# Binding a helix with greasy and charged surfaces

How can one small protein grip a surface that is oily at one end and charged at the other? The target, a DUF4129 domain-containing protein from Halomonas, poses this problem. Its first helix runs from mostly nonpolar residues into a polar stretch, and a cluster of lysines lies nearby. Nonpolar surfaces call for matching shape, while charged groups need water or a suitable partner.

The target sequence is MADILSWTSLAMTGAGLFVGHILGRKQEKDNRNYHALVPIKEKLYAALDNKRDYVGWQAPTEEDIHRAIARLSKKKALKLSPLFSEYIDAQTFCLRTSEYGEPDFTVEQMSRYRQAADDLLKNL

The starting design, a 91-residue minibinder, is SEEFIKNFRQYLNAIAQYLKDVEDDVDDGAVDDDDAEDEIQDIEGLLEQSEILAFILLKLFPSEEAEKLAKQQEELKKMMIRIIKKLLAHQ

Co-folded model of the target and the binder:
Amino acid sequence: MADILSWTSLAMTGAGLFVGHILGRKQEKDNRNYHALVPIKEKLYAALDNKRDYVGWQAPTEEDIHRAIARLSKKKALKLSPLFSEYIDAQTFCLRTSEYGEPDFTVEQMSRYRQAADDLLKNL
Amino acid sequence: SEEFIKNFRQYLNAIAQYLKDVEDDVDDGAVDDDDAEDEIQDIEGLLEQSEILAFILLKLFPSEEAEKLAKQQEELKKMMIRIIKKLLAHQ
């Protein structure tokens, strides 16, 4: 009787540890996603806080976003994909210069960029 | 004993939530190929383990609650098999 109860307790403890291992792996993935996004989040805060009429050096670049995507789980990357795409597209218009090196974008394009940056930050 | 039943109930509830999350990800196409292999192995382990524990429960601690939990395990088994098939097809 006591040996049977000890075996059932051991079996249930082992089952709990296995479930704990599975959930811990899930938590580790969530932590990796968080850390992949911290640099983007920090740069977005800096870019939006200044309210500049141009894309500053502090803003996330397309390369920064691709680097983050490479570290994200597929689930998180798919969820953020439309927001990343809109941010990159909107930023690209605001990086254009004329052949004389002057800014070549409209106030409306800059407004689109700021909205895209804000929408992205709110969903990180 | 009552402690085994309590722990098995908590175990099944944790599995149920985990499987729901996995199936949602699979249905949304949000499963990495590397993760799919790990998920299959994990779910196969849960299937085998939960079957053994349900057998132990019904043999050693029979009760109305034990039969309810064994029925819950049978439903989770169906769900596990379904998810494994989806994960294999996803590759």
């Amino acid at each position: 009787m006591a040996d049977i109860l000890s075996w059932t307790s051991l079996a249930m403890t082992g089952a709990g540890l296995f479930v704990g291992h599975i959930l811990g792996r899930k938590q580790e993935k969530d932590n990796r996603n968080y850390h992949a996004l911290v640099p983007i989040k920090e740069k977005l805060y800096a870019a939006l806080d200044n309210k500049r009429d141009y894309v500053g050096w502090q803003a996330p670049t397309e390369e920064d976003i691709h680097r983050a995507i490479a570290r994200l789980s597929k689930k998180k990357a798919l969820k953020l994909s439309p927001l990343f795409s809109e941010y990159i597209d909107a930023q690209t218009f605001c990086l254009r210069t004329s052949e004389y090196g002057e800014p070549d974008f409209t106030v409306e394009q800059m407004s689109r960029y700021r909205q895209a940056a804000d929408d992205l930050l709110k969903n990180l | 004993s009552e402690e085994f039943i309590k722990n098995f109930r908590q175990y099944l509830n944790a599995i149920a939530q985990y499987l729901k999350d996995v199936e949602d990800d699979v249905d949304d196409g949000a499963v990495d190929d590397d993760d799919a292999e790990d998920e299959i192995q994990d779910i196969e382990g849960l299937l085998e383990q939960s079957e053994i524990l349900a057998f132990i429960l019904l043999k050693l601690f029979p009760s109305e609650e034990a039969e309810k939990l064994a029925k819950q395990q049978e439903e989770l088994k169906k769900m596990m098999i379904r998810i494994i098939k989806k994960l294999l097809a996803h590759q």

Nothing here is measured in a laboratory: all structures are computed, and each outcome comes from a prediction model's scoring of the interface.

The binder lays its first two helices along the target's helix, and the loop joining them reaches the target's Lys74 and Lys75. Each candidate is made from the best design so far, called the template, and compared with it.

## The middle of the target helix and its flanks

The first candidate changes tyrosine 18 to phenylalanine, aspartate 21 to leucine and aspartate 35 to proline, and is a much poorer predicted binder. In the template, Tyr18 rests on the target's Ile22, Asp21 grazes its Lys26, and Asp35 forms a salt bridge with its Lys29. The model cannot place the candidate reliably. Proline removes a charge and may disturb the second helix, but the three effects cannot be separated.

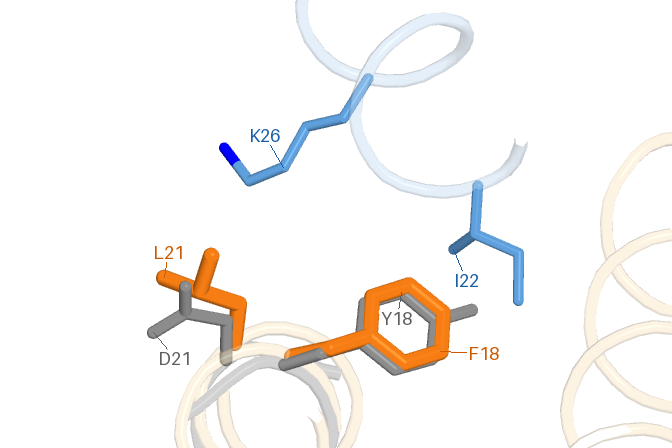
Tyrosine 18 to phenylalanine and aspartate 21 to leucine, overlaid on the template's pose near Ile22 and Lys26, with old side chains gray, new ones orange and target residues blue. Only one of the repeated predictions is pictured each time, with dashes for its possible hydrogen bonds; the text follows the consensus of the predictions, so the two can differ.

Changing aspartate 32 to isoleucine, glutamine 49 to leucine and phenylalanine 61 to glutamate gives a candidate inferior by the score. Leu49 covers the target's Ala15 and Phe18, as glutamine does. Ile32, however, loses the aspartate's hydrogen bond to the backbone of target Lys74, and Glu61 gives up the ring's contact with target Leu5. Loosening both ends of the interface probably explains the decline.

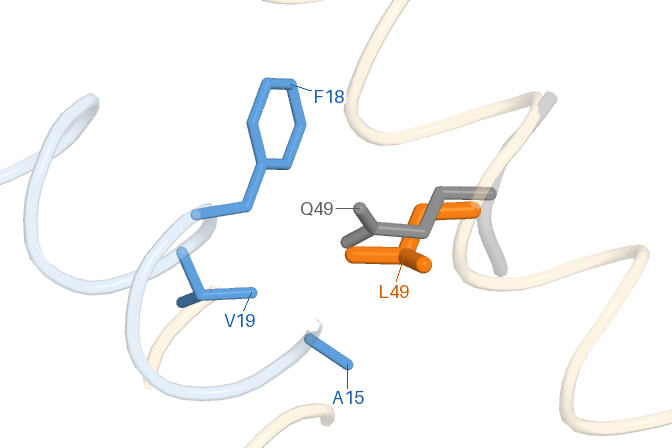
Glutamine 49 to leucine, with the target's Ala15, Phe18 and Val19.

With isoleucine 15 to alanine, alanine 30 to lysine and leucine 53 to phenylalanine, the binder is less likely to bind, by the model. Position 15 only brushes the target's Val19 in either form. Phe53 retains leucine's contacts with target Ala11 and Met12 and adds Ala15. Lys30 loses alanine's contact with target Lys75, plausibly because the positive charges repel.

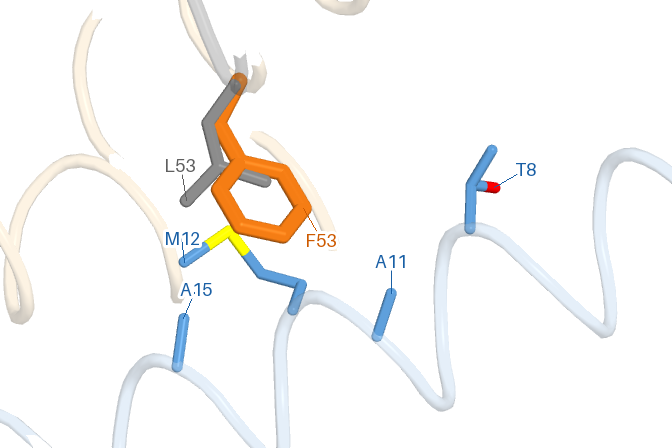
Leucine 53 to phenylalanine, with the target's Thr8, Ala11, Met12 and Ala15.

Next come aspartate 32 to glutamate, leucine 46 to phenylalanine and isoleucine 56 to phenylalanine, which together make a poorer predicted binder. No dependable pose emerges. The template's Leu46 sits against the target's Phe18 and Ile22, and its Ile56 lies at the edge of target Thr8. Rings may crowd these places, while the longer glutamate may misplace the hydrogen bond to target Lys74.

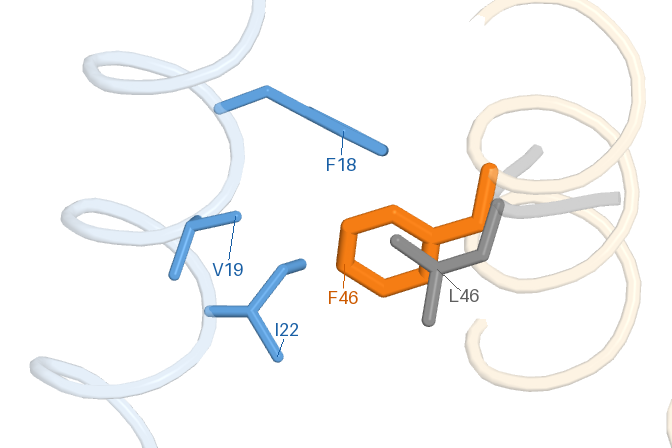
Leucine 46 to phenylalanine, with the target's Phe18, Val19 and Ile22.

The candidate carrying alanine 30 to tyrosine, aspartate 35 to serine and aspartate 42 to leucine is far inferior by the score. Its docking is uncertain. It gives up the acids that pair with the target's Lys29 and Arg25, and sets a large ring where alanine meets target Lys75. Any of these could contribute.

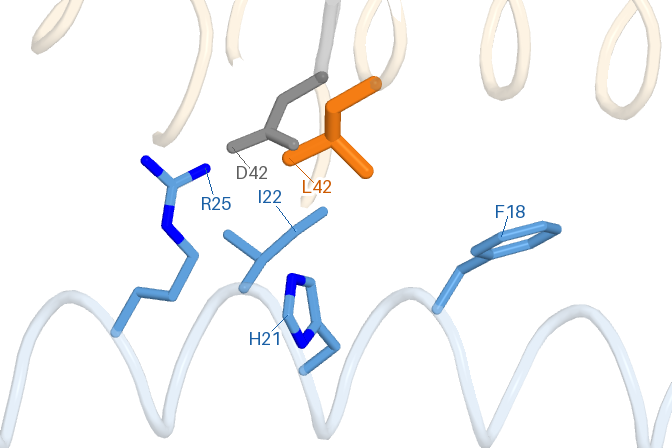
Aspartate 42 to leucine, with the target's Phe18, His21, Ile22 and Arg25.

## The surface around the target's Met12 and Phe18

Phenylalanine 4 to tryptophan, valine 31 to isoleucine and aspartate 38 to serine leave the design much less likely to bind, by the model. The template's Phe4 lies across the target's Thr8 and Met12, whereas Val31 and Asp38 only skim target Lys74 and Arg25, respectively. Tryptophan may be too broad, though without a trustworthy pose this remains a guess.

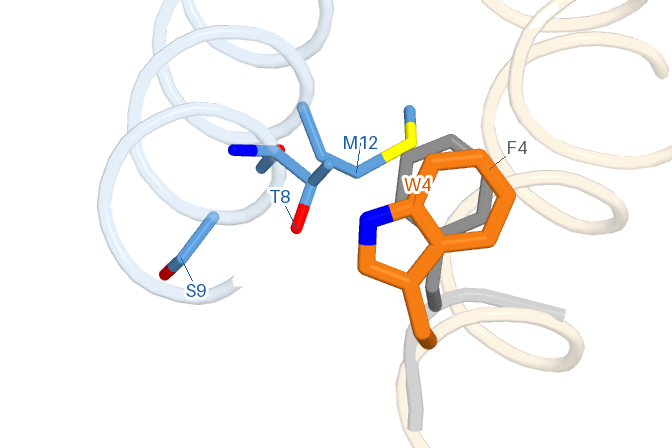
Phenylalanine 4 to tryptophan, overlaid on the template's pose near the target's Thr8, Ser9 and Met12.

Pairing phenylalanine 4 to tyrosine with leucine 53 to phenylalanine yields a much poorer predicted binder. Both original side chains touch the target's Met12, and the model finds no convincing arrangement for their replacements. Extra bulk on both sides of the methionine, or a hydroxyl left without a partner, could be responsible.

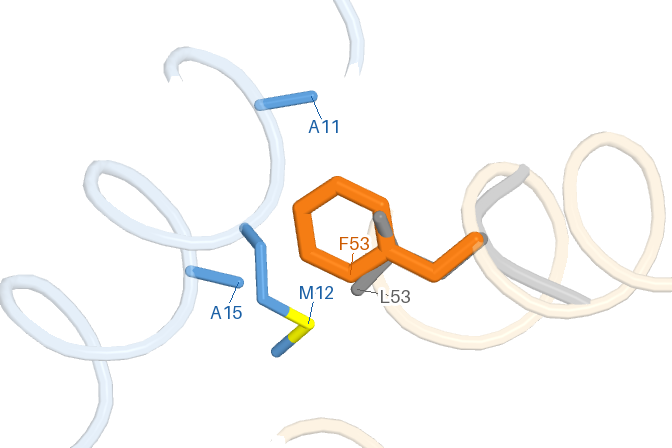
Leucine 53 to phenylalanine, overlaid on the template's pose near the target's Ala11, Met12 and Ala15.

After tyrosine 18 to methionine, aspartate 42 to proline and leucine 53 to glutamine, the candidate is far inferior by the score. Its placement is unresolved. The first two changes alter residues that touch the target's Ile22, and proline lacks the backbone NH needed within a helix. Glutamine also brings a polar amide to the nonpolar patch at target Ala11 and Met12.

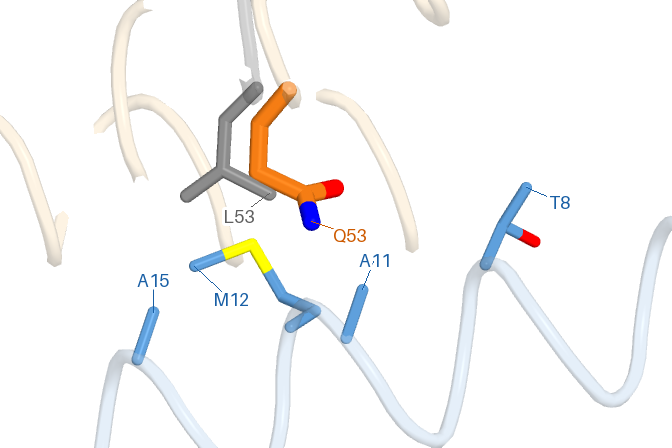
Leucine 53 to glutamine, overlaid on the template's pose near the target's Thr8, Ala11, Met12 and Ala15.

Aspartate 25 to serine with leucine 46 to tyrosine makes binding much less likely, by the model. No reliable complex forms. Serine cannot reproduce Asp25's salt bridge to the target's Lys75. This is also the second unsuccessful candidate with a ring at position 46, which hints at limited room beside target Phe18 and Ile22.

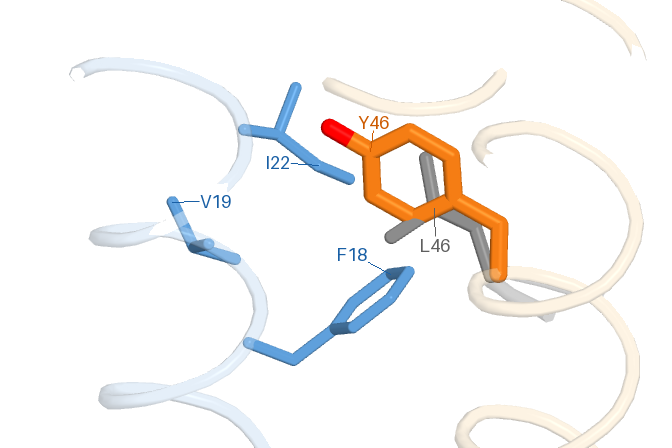
Leucine 46 to tyrosine, with the target's Phe18, Val19 and Ile22.

A candidate with lysine 6 to arginine, asparagine 7 to glycine and lysine 68 to isoleucine is about level with the template by the score. Positions 6 and 68 make no lasting contact with the target before or after. Gly7 keeps just a trace of asparagine's contact with target Met12, and the binder's Tyr11 loses that methionine too. Some thinning here seems tolerable, but the template stays as it is.

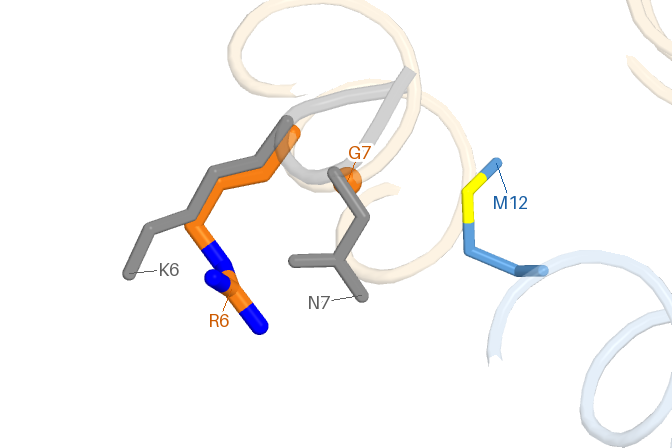
Asparagine 7 to glycine and lysine 6 to arginine, with the target's Met12.

Combining glutamine 49 to leucine, leucine 53 to phenylalanine and lysine 68 to phenylalanine produces a poorer predicted binder. The first two sit over the target's stretch from Ala11 to Phe18, and position 68 is off the interface. With the pose uncertain, contacts offer no explanation. Every candidate with Phe53 has fallen short, though always alongside other changes.

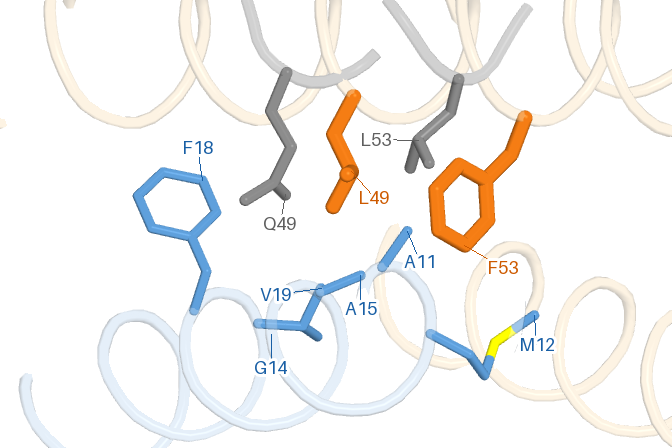
Leucine 53 to phenylalanine and glutamine 49 to leucine, with the target's Ala11, Met12, Ala15 and Phe18.

Phenylalanine 4 to leucine plus alanine 14 to leucine is inferior by the score. Leu14, like alanine, scarcely reaches the target's Val19. Leu4 keeps target Thr8 but loses Met12, as do the binder's Asn7, Phe8 and Tyr11. The phenyl ring may therefore help seat this whole end of the helix.

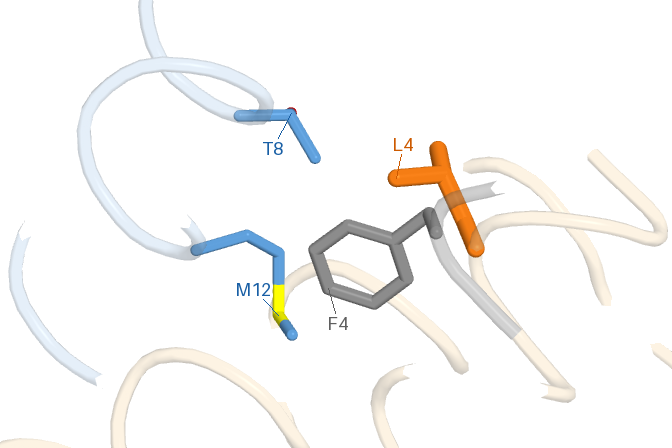
Phenylalanine 4 to leucine, with the target's Thr8 and Met12.

## The lysine cluster and the adjoining helix

Alanine 14 to glutamate and alanine 30 to isoleucine give a better predicted binder. Glu14 lies against the target's Val19 and Leu23, probably through the carbon portion of its side chain. Ile30 extends alanine's contact with target Lys75 to Leu78 and Lys79. Lysines have long hydrocarbon stems, which may suit a compact nonpolar neighbor better than the lysine or tyrosine tried earlier. Salt bridges also appear from binder Asp25 to target Lys79 and from binder Glu39 to target Lys75. The credit cannot be divided, and both changes enter the new template.

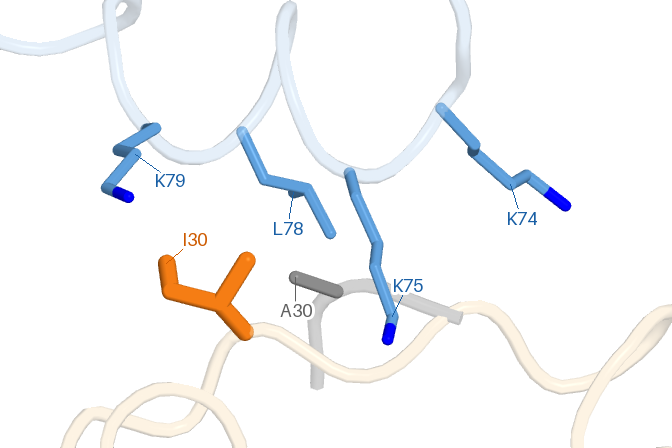
Alanine 30 to isoleucine, with the target's Lys74, Lys75, Leu78 and Lys79.

Adding glycine 29 to asparagine, glutamate 39 to tyrosine and aspartate 42 to asparagine makes a candidate superior by the score. Asn29 just reaches the target's Lys75. Tyr39 trades the salt bridge with that lysine for packing against target Lys26, which binder Tyr18 and Asp21 now also engage. Asn42 gives up the bridge to target Arg25, keeps Ile22 and gains Phe18. Closer packing appears to outweigh the lost charge pairs, including Asp25's with target Lys79. All three changes are carried forward.

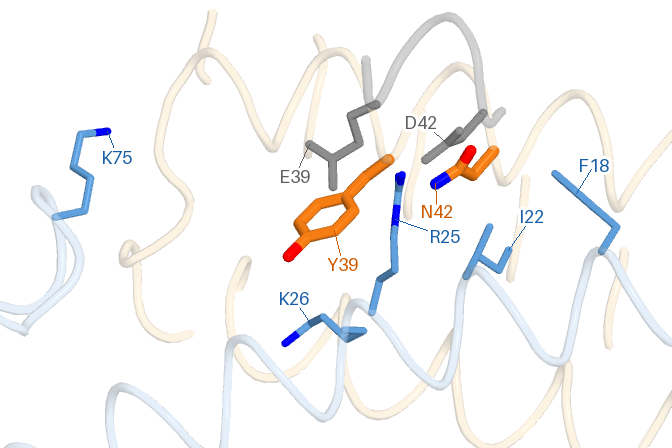
Aspartate 42 to asparagine and glutamate 39 to tyrosine, with the target's Phe18, Ile22, Arg25, Lys26 and Lys75.

On this template, tyrosine 18 to arginine with aspartate 32 to glutamate is far less likely to bind, by the model. The pose becomes uncertain. Tyr18 spans the target's Ile22, Leu23 and Lys26, so arginine would bring positive charge beside a lysine. Asp32 hydrogen bonds to the backbone of target Lys74 and Lys75, a geometry that a longer acid may miss.

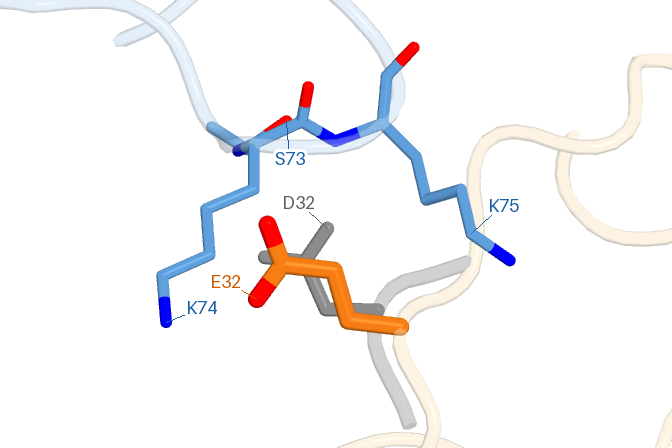
Aspartate 32 to glutamate, overlaid on the template's pose near the target's Ser73, Lys74 and Lys75.

Phenylalanine 4 to methionine, leucine 46 to isoleucine and isoleucine 56 to valine result in a much poorer predicted binder. In the template, Phe4 and Ile56 both touch the target's Thr8, while Leu46 meets its Phe18, Val19 and Ile22. The replacements are all nonpolar, yet no settled pose is found, suggesting that shape matters as well as greasiness.

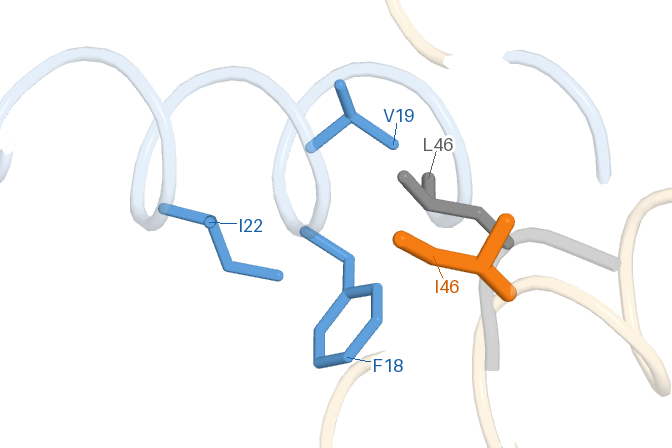
Leucine 46 to isoleucine, with the target's Phe18, Val19 and Ile22.

## The whole interface

The best design carries Glu14, Asn29, Ile30, Tyr39 and Asn42. It is a far better predicted binder than the start, and the model is confident of its interface.

Its sequence is SEEFIKNFRQYLNEIAQYLKDVEDDVDDNIVDDDDAEDYIQNIEGLLEQSEILAFILLKLFPSEEAEKLAKQQEELKKMMIRIIKKLLAHQ

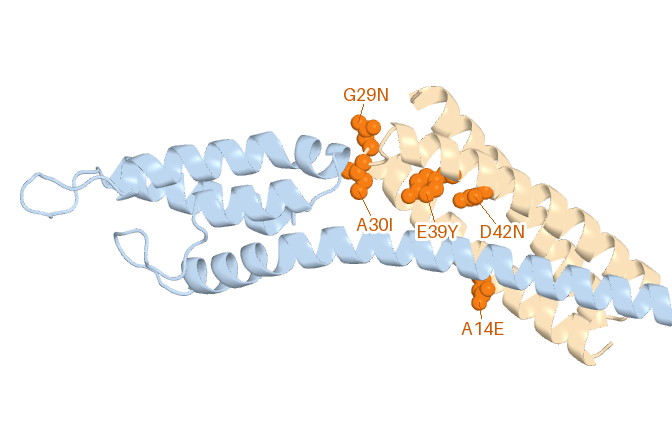
The final complex, with the target pale blue, the binder pale orange and side chains that differ from the start as orange spheres.

Along the target's nonpolar stretch, the predictions favor closely fitted side chains. The binder's Phe4, Phe8, Tyr11 and Leu53 surround target Met12, with Ile56 on Thr8 and Phe61 on Leu5. Binder Leu46 and the neutral amides Asn42 and Gln49 cover target Phe18, while Glu14 and Tyr18 meet target Leu23.

At the charged end, they favor packing along lysine stems: binder Tyr18 and Tyr39 on target Lys26, and Ile30 among target Lys75, Lys76 and Lys79. A short acid at binder position 32 holds the target's backbone. Binder Asp25, Asp33 and Asp35 pair with target Lys26, Lys75 and Lys29, respectively, although Asp21 and Asp25 also sit near the like charge of target Asp30.

The predictions discourage prolines in the second helix, positive charges facing the lysines, rings at positions 46 and 53, and replacing Phe4, Tyr18 or Asp32. Because every candidate combines changes, these are recurring patterns, and no single residue's effect is established.